Student: The target is antibiotic biosynthesis monooxygenase from Actinomycetes: MFAVTRLRVADDDVPAFLAAADELLAALRARPGFLGGELGRAADDPQLFALCTRWDGVGAYRRGLSAAEVKIAGAPVWVHALDEPGVYLTD

The starting binder is this nanobody, numbered sequentially along its chain: EVQLVESGGGLVQPGRSLTLSCAASGSNFSLYLMGWYRQAPGKQRELVAAIVLGAQSYADSVKGRFTISRDNAKNSIYLQMNSLRPEDTALYYCARERSVFFIKMYWGQGTQVTVSS

The two are predicted to dock like this:
């Protein structure tokens, strides 16, 4: 499975957002079943970002996002998230 | 269906203190992240402080001045704001994660804090 969270970040907030996203990705890498992740910036919209993560199943994803250290690192990141579906199941 | 009610905002002079309170309706559940966020005029909403399972985080701009605390029996969080500065002027929001795998939040209506001479 993979997860995609799109985020809208005002220009002035981008430096702090990038630093916070790096810390979140570092916390996620320590979680069992995390397979990889990237933050991308939309080519045609400088304020739109996507955080993509891959996981060894929905259970690993839920346990990873439930960890206190991940929640704490995520708090300054998820405030920018768009309210849309983010979990994608693969066969 | 969680309601969050903030209180304690107001107009204060620089260097003074305020305590914000937030009561959450629904189940008392210490596994949920709760936090304080703020939005100044013309700015995006930003994290101020968060708390989950005894772990705490603060924005760099408020470290050493602000303290978040939680009362699980009352399903409430507090923000003690000391040494207030004009830059702390904002609408302060209480927030709670919607599920234990945190990405989405419930938000309060906000309480205004104005720091001015």
């Amino acid at each position: 499975m993979f997860a995609v969270t799109r985020l809208r970040v005002a220009d002035d907030d981008v430096p702090a957002f990038l630093a916070a996203a790096d810390e979140l990705l570092a916390a996620l890498r320590a979680r069992p079943g995390f397979l990889g992740g990237e933050l991308g910036r939309a080519a045609d919209d400088p304020q739109l970002f996507a955080l993509c993560t891959r996981w060894d199943g929905v259970g690993a994803y839920r346990r990873g996002l439930s960890a206190a250290e991940v929640k704490i690192a995520g708090a300054p990141v998820w405030v920018h998230a768009l309210d849309e579906p983010g979990v994608y199941l693969t066969d | 269906e969680v309601q969050l009610v903030e209180s304690g905002g107001g107009l204060v002079q620089p260097g003074r203190s305020l305590t914000l309170s937030c009561a959450a309706s629904g189940s008392n559940f210490s596994l949920y992240l709760m936090g304080w966020y703020r939005q100044a005029p013309g700015k995006q909403r930003e994290l101020v402080a968060a708390i989950v399972l005894g772990a705490q985080s603060y924005a760099d701009s408020v470290k050493g001045r602000f303290t978040i605390s939680r009362d699980n029996a009352k399903n409430s969080i507090y923000l003690q704001m000391n040494s207030l500065r004009p830059e702390d002027t904002a609408l302060y929001y209480c927030a709670r994660e919607r599920s234990v795998f945190f990405i989405k939040m419930y938000w309060g209506q906000g309480t205004q804090v104005t720091v001015s001479s």

Tutor: All structures and effects on binding described here come from computation rather than experiment.

Student: What does the first step, V52A+F101S+K104I, do?

Tutor: It is expected to hurt. In the binder's CDR2 loop, Ala52 keeps Val52's contacts with target Lys71 and Ile72 but gives up Ala68, which binder Leu53 now touches. In CDR3, Ser101 still meets target Arg62, while Ile104 rests against target Asp83 without lysine's salt bridge. No single mutation can be blamed, and the starting design stays.

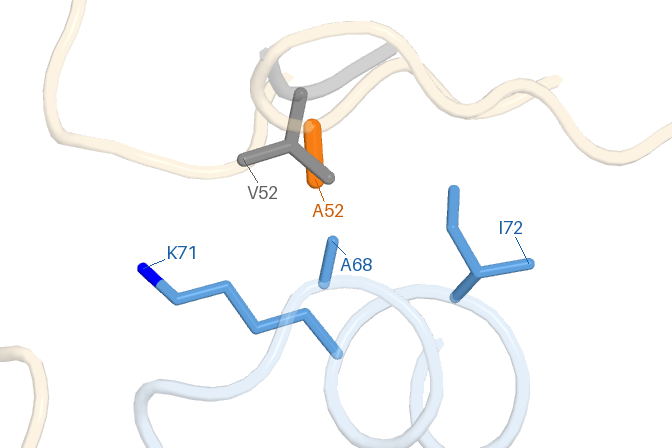
V52A beside target Ala68, Lys71 and Ile72, with the old side chain gray, the new one orange and the target blue. Only one of the repeated predictions is pictured each time, with dashes for its possible hydrogen bonds; the text counts only contacts that most of the models share.

Student: What about E97W+F102L+K104R, all in CDR3?

Tutor: This is predicted to destabilize the complex greatly. Binder Glu97 had a salt bridge with target Lys71, whereas Trp97 lies against target Trp78. Binder Val100 also loses its backbone hydrogen bond to target Ser66. Arg104 preserves the bridge to target Asp83, and position 102 has no lasting contact either way, so E97W is the likeliest cause.

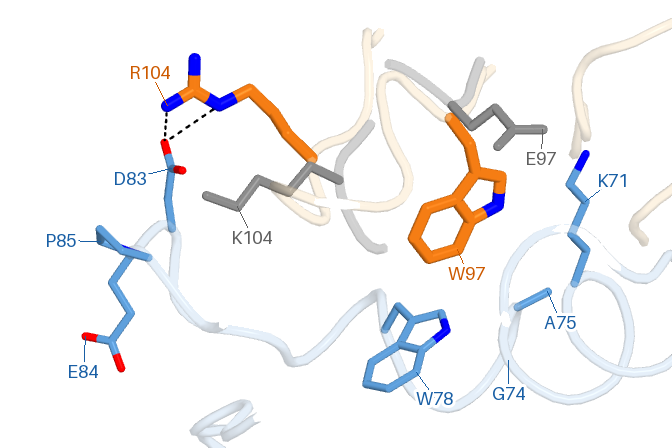
K104R and E97W with target Lys71, Trp78 and Asp83.

Student: And A50M+F101Y+F102L?

Tutor: It is expected to hurt badly. Ala50 in CDR2 only grazed target Ile72 and Ala75, and binder Phe101 leaned on target Arg62. Methionine may be too large for its spot, but the variant cannot be placed reliably on the target, so that is a guess.

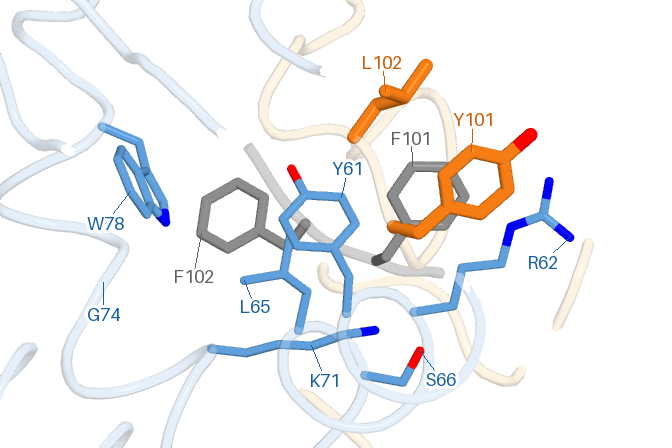
F101Y and F102L near target Tyr61, Arg62 and Leu65.

Student: How does E97Y+V100F+I103M fare?

Tutor: Strong destabilization is predicted. Binder position 97 again trades its salt bridge with target Lys71 for contact with Trp78, and Phe100 lacks valine's backbone bond to target Ser66. Met103 touches target Leu65 as well as Trp78, isoleucine's partner. The added nonpolar contact apparently cannot replace the lost polar ones.

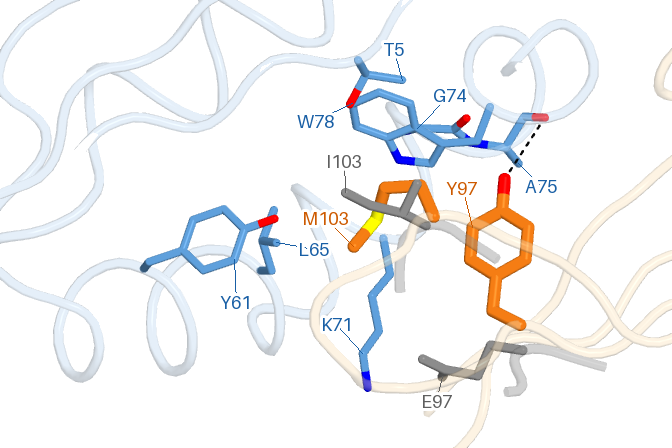
I103M and E97Y with target Leu65, Lys71 and Trp78.

Student: What does E97R do alone?

Tutor: That one mutation is expected to hurt severely. No dependable binding arrangement emerges. It puts a positive side chain where a negative one paired with target Lys71, which suggests that attraction has become repulsion.

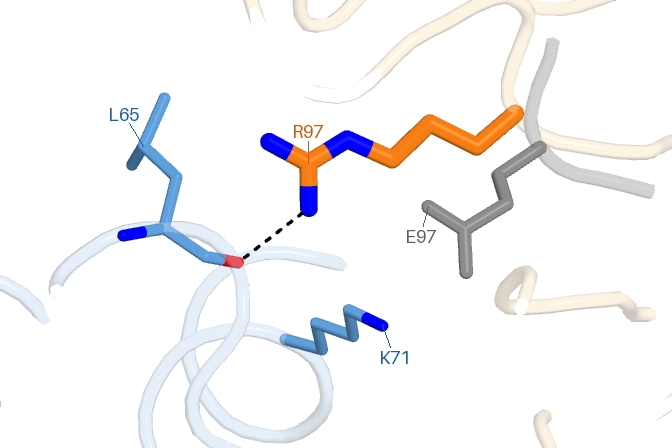
E97R beside target Leu65 and Lys71.

Student: And L33E, in CDR1?

Tutor: It is predicted to destabilize the complex sharply. Binder Leu33 rested against target Lys71, and with glutamate the binder's placement becomes uncertain. An acid near lysine sounds attractive, but lysine's charge sits at the tip of a hydrocarbon chain. Leucine probably covers that chain, in a spot where burying a charge is costly.

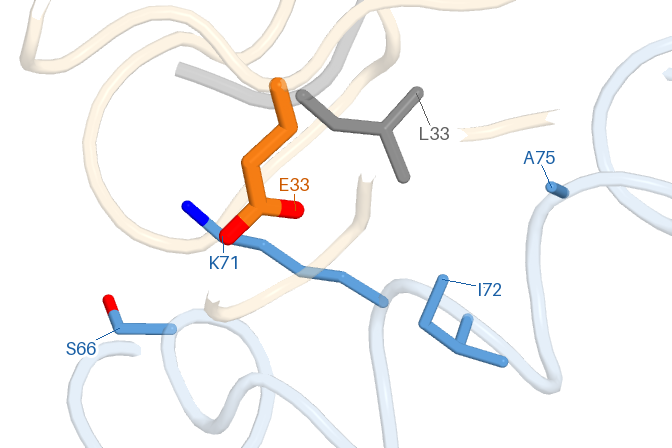
L33E laid onto the earlier design's pose, near target Lys71, Ile72 and Ala75.

Student: What comes of L33D+S57D+I103N?

Tutor: Together they are expected to hurt a great deal. The original binder residues touched target Lys71, Ile72 and Trp78, respectively. Charged or polar replacements plausibly suit those carbon-rich surfaces poorly, though there is no trustworthy model of the new contacts.

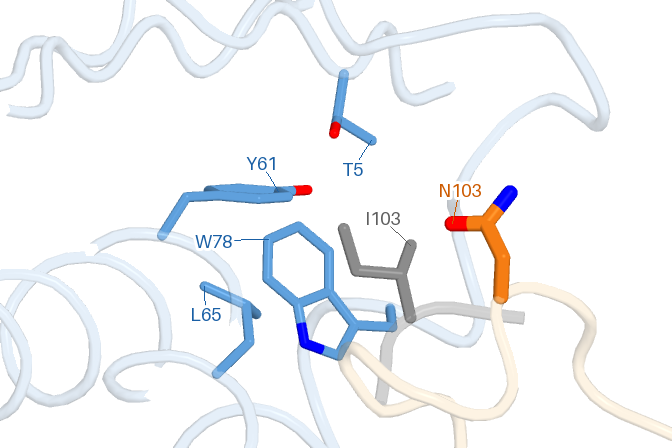
I103N laid onto the earlier design's pose, with target Thr5, Leu65 and Trp78.

Student: How about L33I+V52A+S57W?

Tutor: The prediction is a large destabilization. Ile33 adds contact with target Ile72, Trp57 in CDR2 adds target Pro76, and binder Leu53 again takes over target Ala68 from position 52. However, the binder's framework loses hydrogen bonds to the target backbone, from Tyr37 to target Ala75 and from Gln44 to target Arg8 and Ala10. Perhaps the local repacking shifts the whole binder.

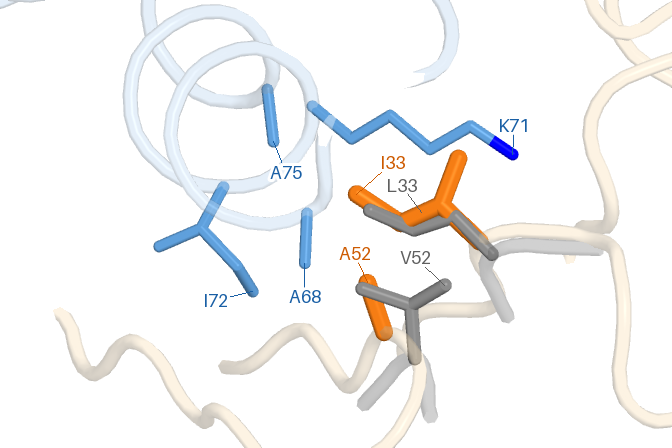
V52A and L33I with target Ala68, Lys71 and Ile72.

Student: What happens with K104H?

Tutor: It is expected to help, and this variant becomes the best design so far. Binder Lys104 formed a salt bridge with target Asp83, while His104 only brushes the target loop from Ala81 to Glu84. These contacts don't explain the gain, but they suggest this particular bridge is dispensable.

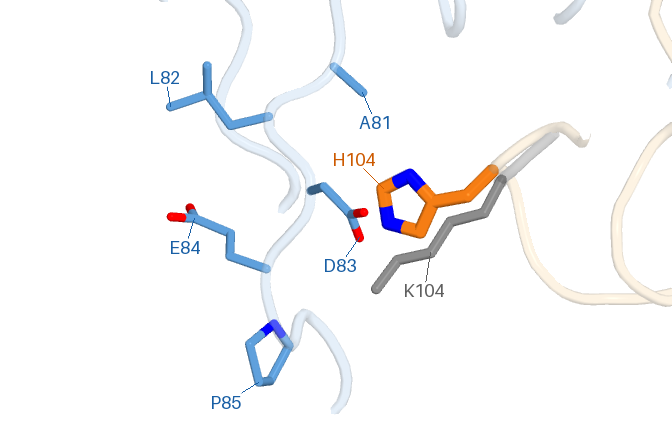
K104H beside target Ala81, Leu82, Asp83 and Glu84.

Student: With His104 carried forward, what does L33P do?

Tutor: It is predicted to destabilize the complex heavily, and no reliable binding position is found. Proline cannot reach as far as the leucine that met target Lys71. It also restricts the backbone and removes an amide hydrogen, so both packing and local shape may suffer.

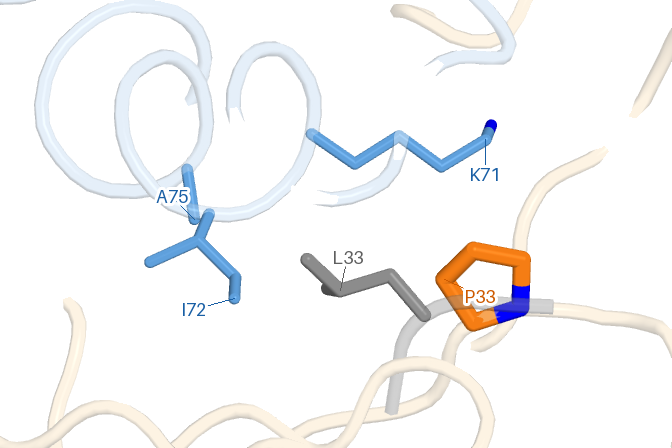
L33P near target Lys71, Ile72 and Ala75.

Student: And I103Y?

Tutor: This mutation is expected to hurt. In the best design so far, Ile103 sits against target Thr5 and Trp78. Tyrosine keeps only Trp78, and binder Val100 loses its bond to target Ser66. Binder Leu33 gains contact with target Ile72, and His104 a hydrogen bond to target Asp83, but these don't compensate. The larger ring may displace CDR3.

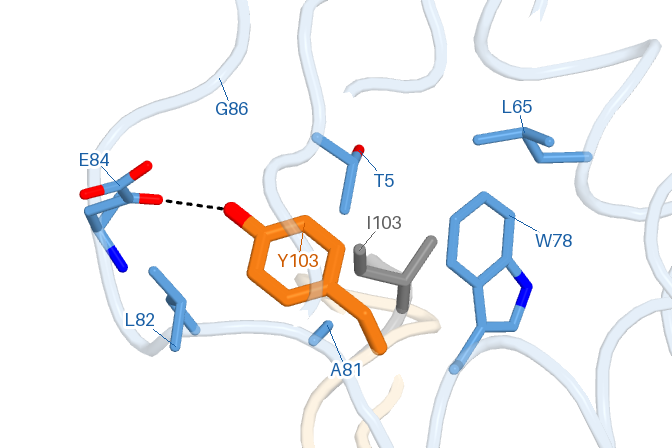
I103Y with target Thr5, Leu65 and Trp78.

Student: What is the outcome of Y32W+L33G+F101Y?

Tutor: A much less stable complex is predicted, with no clear placement of the binder. Tyr32 in CDR1 hardly reached target Lys71, while Leu33 pressed against it. Glycine removes that side chain entirely, which makes L33G a reasonable suspect, although this step doesn't isolate it.

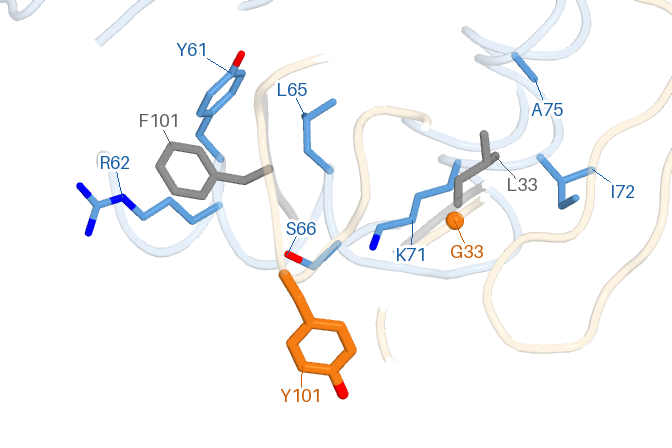
F101Y and L33G laid onto the earlier design's pose, with target Arg62, Lys71 and Ile72.

Student: What about L33V+Q56M+I103L?

Tutor: The combination is expected to hurt. Val33 still meets target Lys71, Leu103 still meets target Thr5 and Trp78, and position 56 in CDR2 stays at the edge of target Ile72. Binder Val100 shifts its backbone bond from target Ser66 to Tyr61, which it also leans on, and binder Gln44 gains packing against target His80. These contacts offer no clear cause.

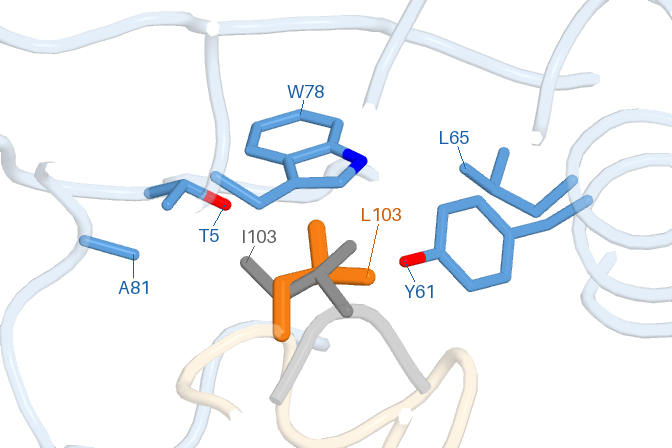
I103L among target Thr5, Tyr61 and Trp78.

Student: And S57D+R98Q+I103L?

Tutor: This step is predicted to destabilize the complex severely. It puts a charge where binder Ser57 met the nonpolar target Ile72, and removes the charge through which Arg98 in CDR3 paired with target Asp83. Either could matter, as could Leu103, but the modelled complex is too uncertain to tell.

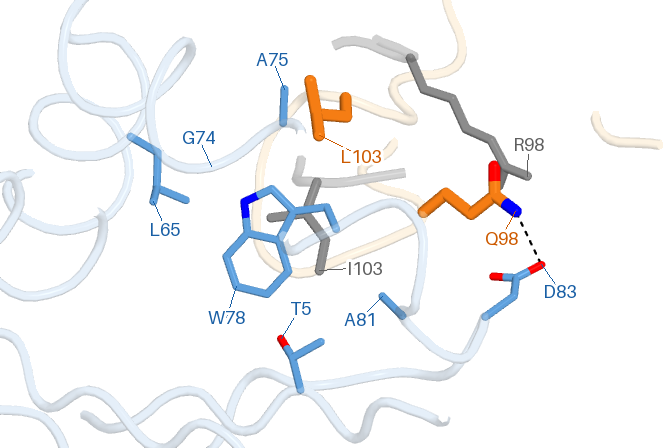
I103L and R98Q with target Thr5, Trp78 and Asp83.

Student: How does I51L+V52W+E97T turn out?

Tutor: It is expected to hurt greatly, and the new contacts can't be trusted. Binder Ile51 only skimmed target Ile72. More plausibly, tryptophan crowds the place Val52 filled among target Ala68, Lys71 and Ile72, or neutral Thr97 cannot stand in for the acid facing target Lys71.

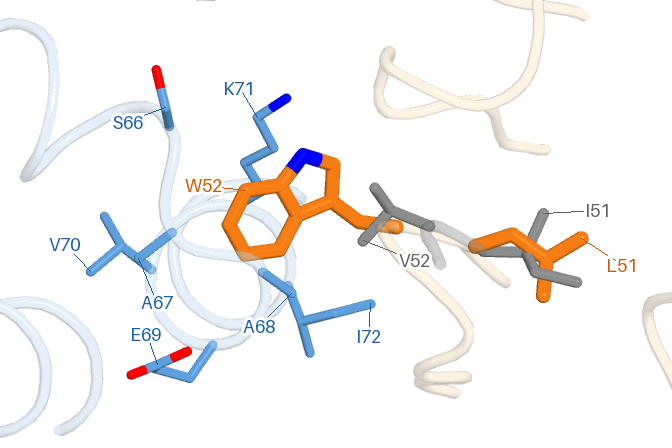
V52W and I51L laid onto the earlier design's pose, near target Ala68, Lys71 and Ile72.

Student: What does E97D+V100P+F101Y do?

Tutor: It is predicted to stabilize the complex, giving a new best design so far. The shorter Asp97 gives up packing against target Lys71 but keeps the salt bridge. Pro100's backbone hydrogen-bonds to target Lys71 as well as Ser66, and Tyr101 lies against target Arg62 as phenylalanine did. Binder Leu33 gains target Ile72 and His104 gains target Ala81, though binder Leu31 loses its backbone bond to target Lys71. Proline may hold CDR3 in a suitable shape, but the credit belongs to the three mutations together.

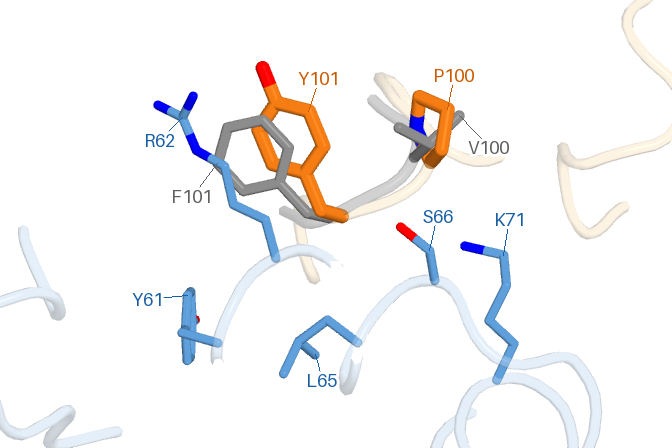
F101Y and V100P with target Arg62, Ser66 and Lys71.

Student: Which design is best overall?

Tutor: The one carrying E97D+V100P+F101Y+K104H, which is predicted to form a far more stable complex than the starting nanobody: EVQLVESGGGLVQPGRSLTLSCAASGSNFSLYLMGWYRQAPGKQRELVAAIVLGAQSYADSVKGRFTISRDNAKNSIYLQMNSLRPEDTALYYCARDRSPYFIHMYWGQGTQVTVSS

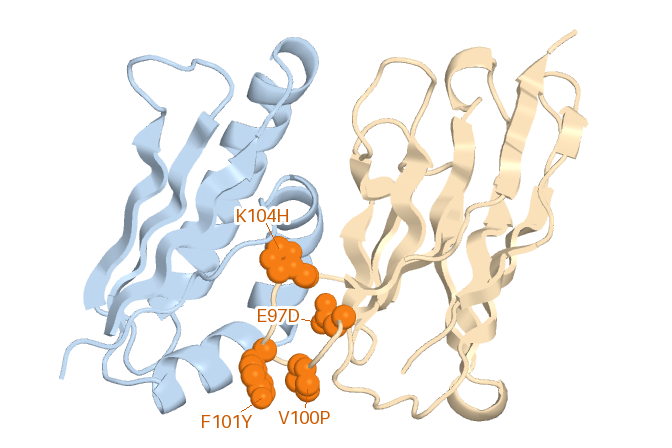
The whole final complex, with the target pale blue, the binder pale orange and the side chains that differ from the start as orange spheres.

Student: So what does this target want from a binder?

Tutor: The predictions favor surrounding target Lys71 with an acid at binder position 97, leucine at 33, valine at 52 and the backbone of residue 100, which also bonds to target Ser66. In CDR3 they favor Asp97, Pro100 and Tyr101 as a set, with the aromatic ring against target Arg62. They also prefer Ile103 against target Thr5 and Trp78, and histidine over lysine at 104.

The binder's framework carries part of the modelled interface too, although no step mutates it. Tyr37, Arg45, Leu47 and Trp107 cover the target's nonpolar Ala75, Pro76 and Val79, while binder Tyr37 and Gln44 hydrogen-bond to the target backbone.

The predictions most directly disfavor glutamate or proline at binder position 33, arginine at 97 and tyrosine at 103. Every combination that replaces Leu33, removes the acid at 97, or alters Val52 or Ser57 is also expected to hurt, though the blame there is shared. Extra packing is disfavored when it costs the salt bridge to target Lys71 or the framework's hydrogen bonds.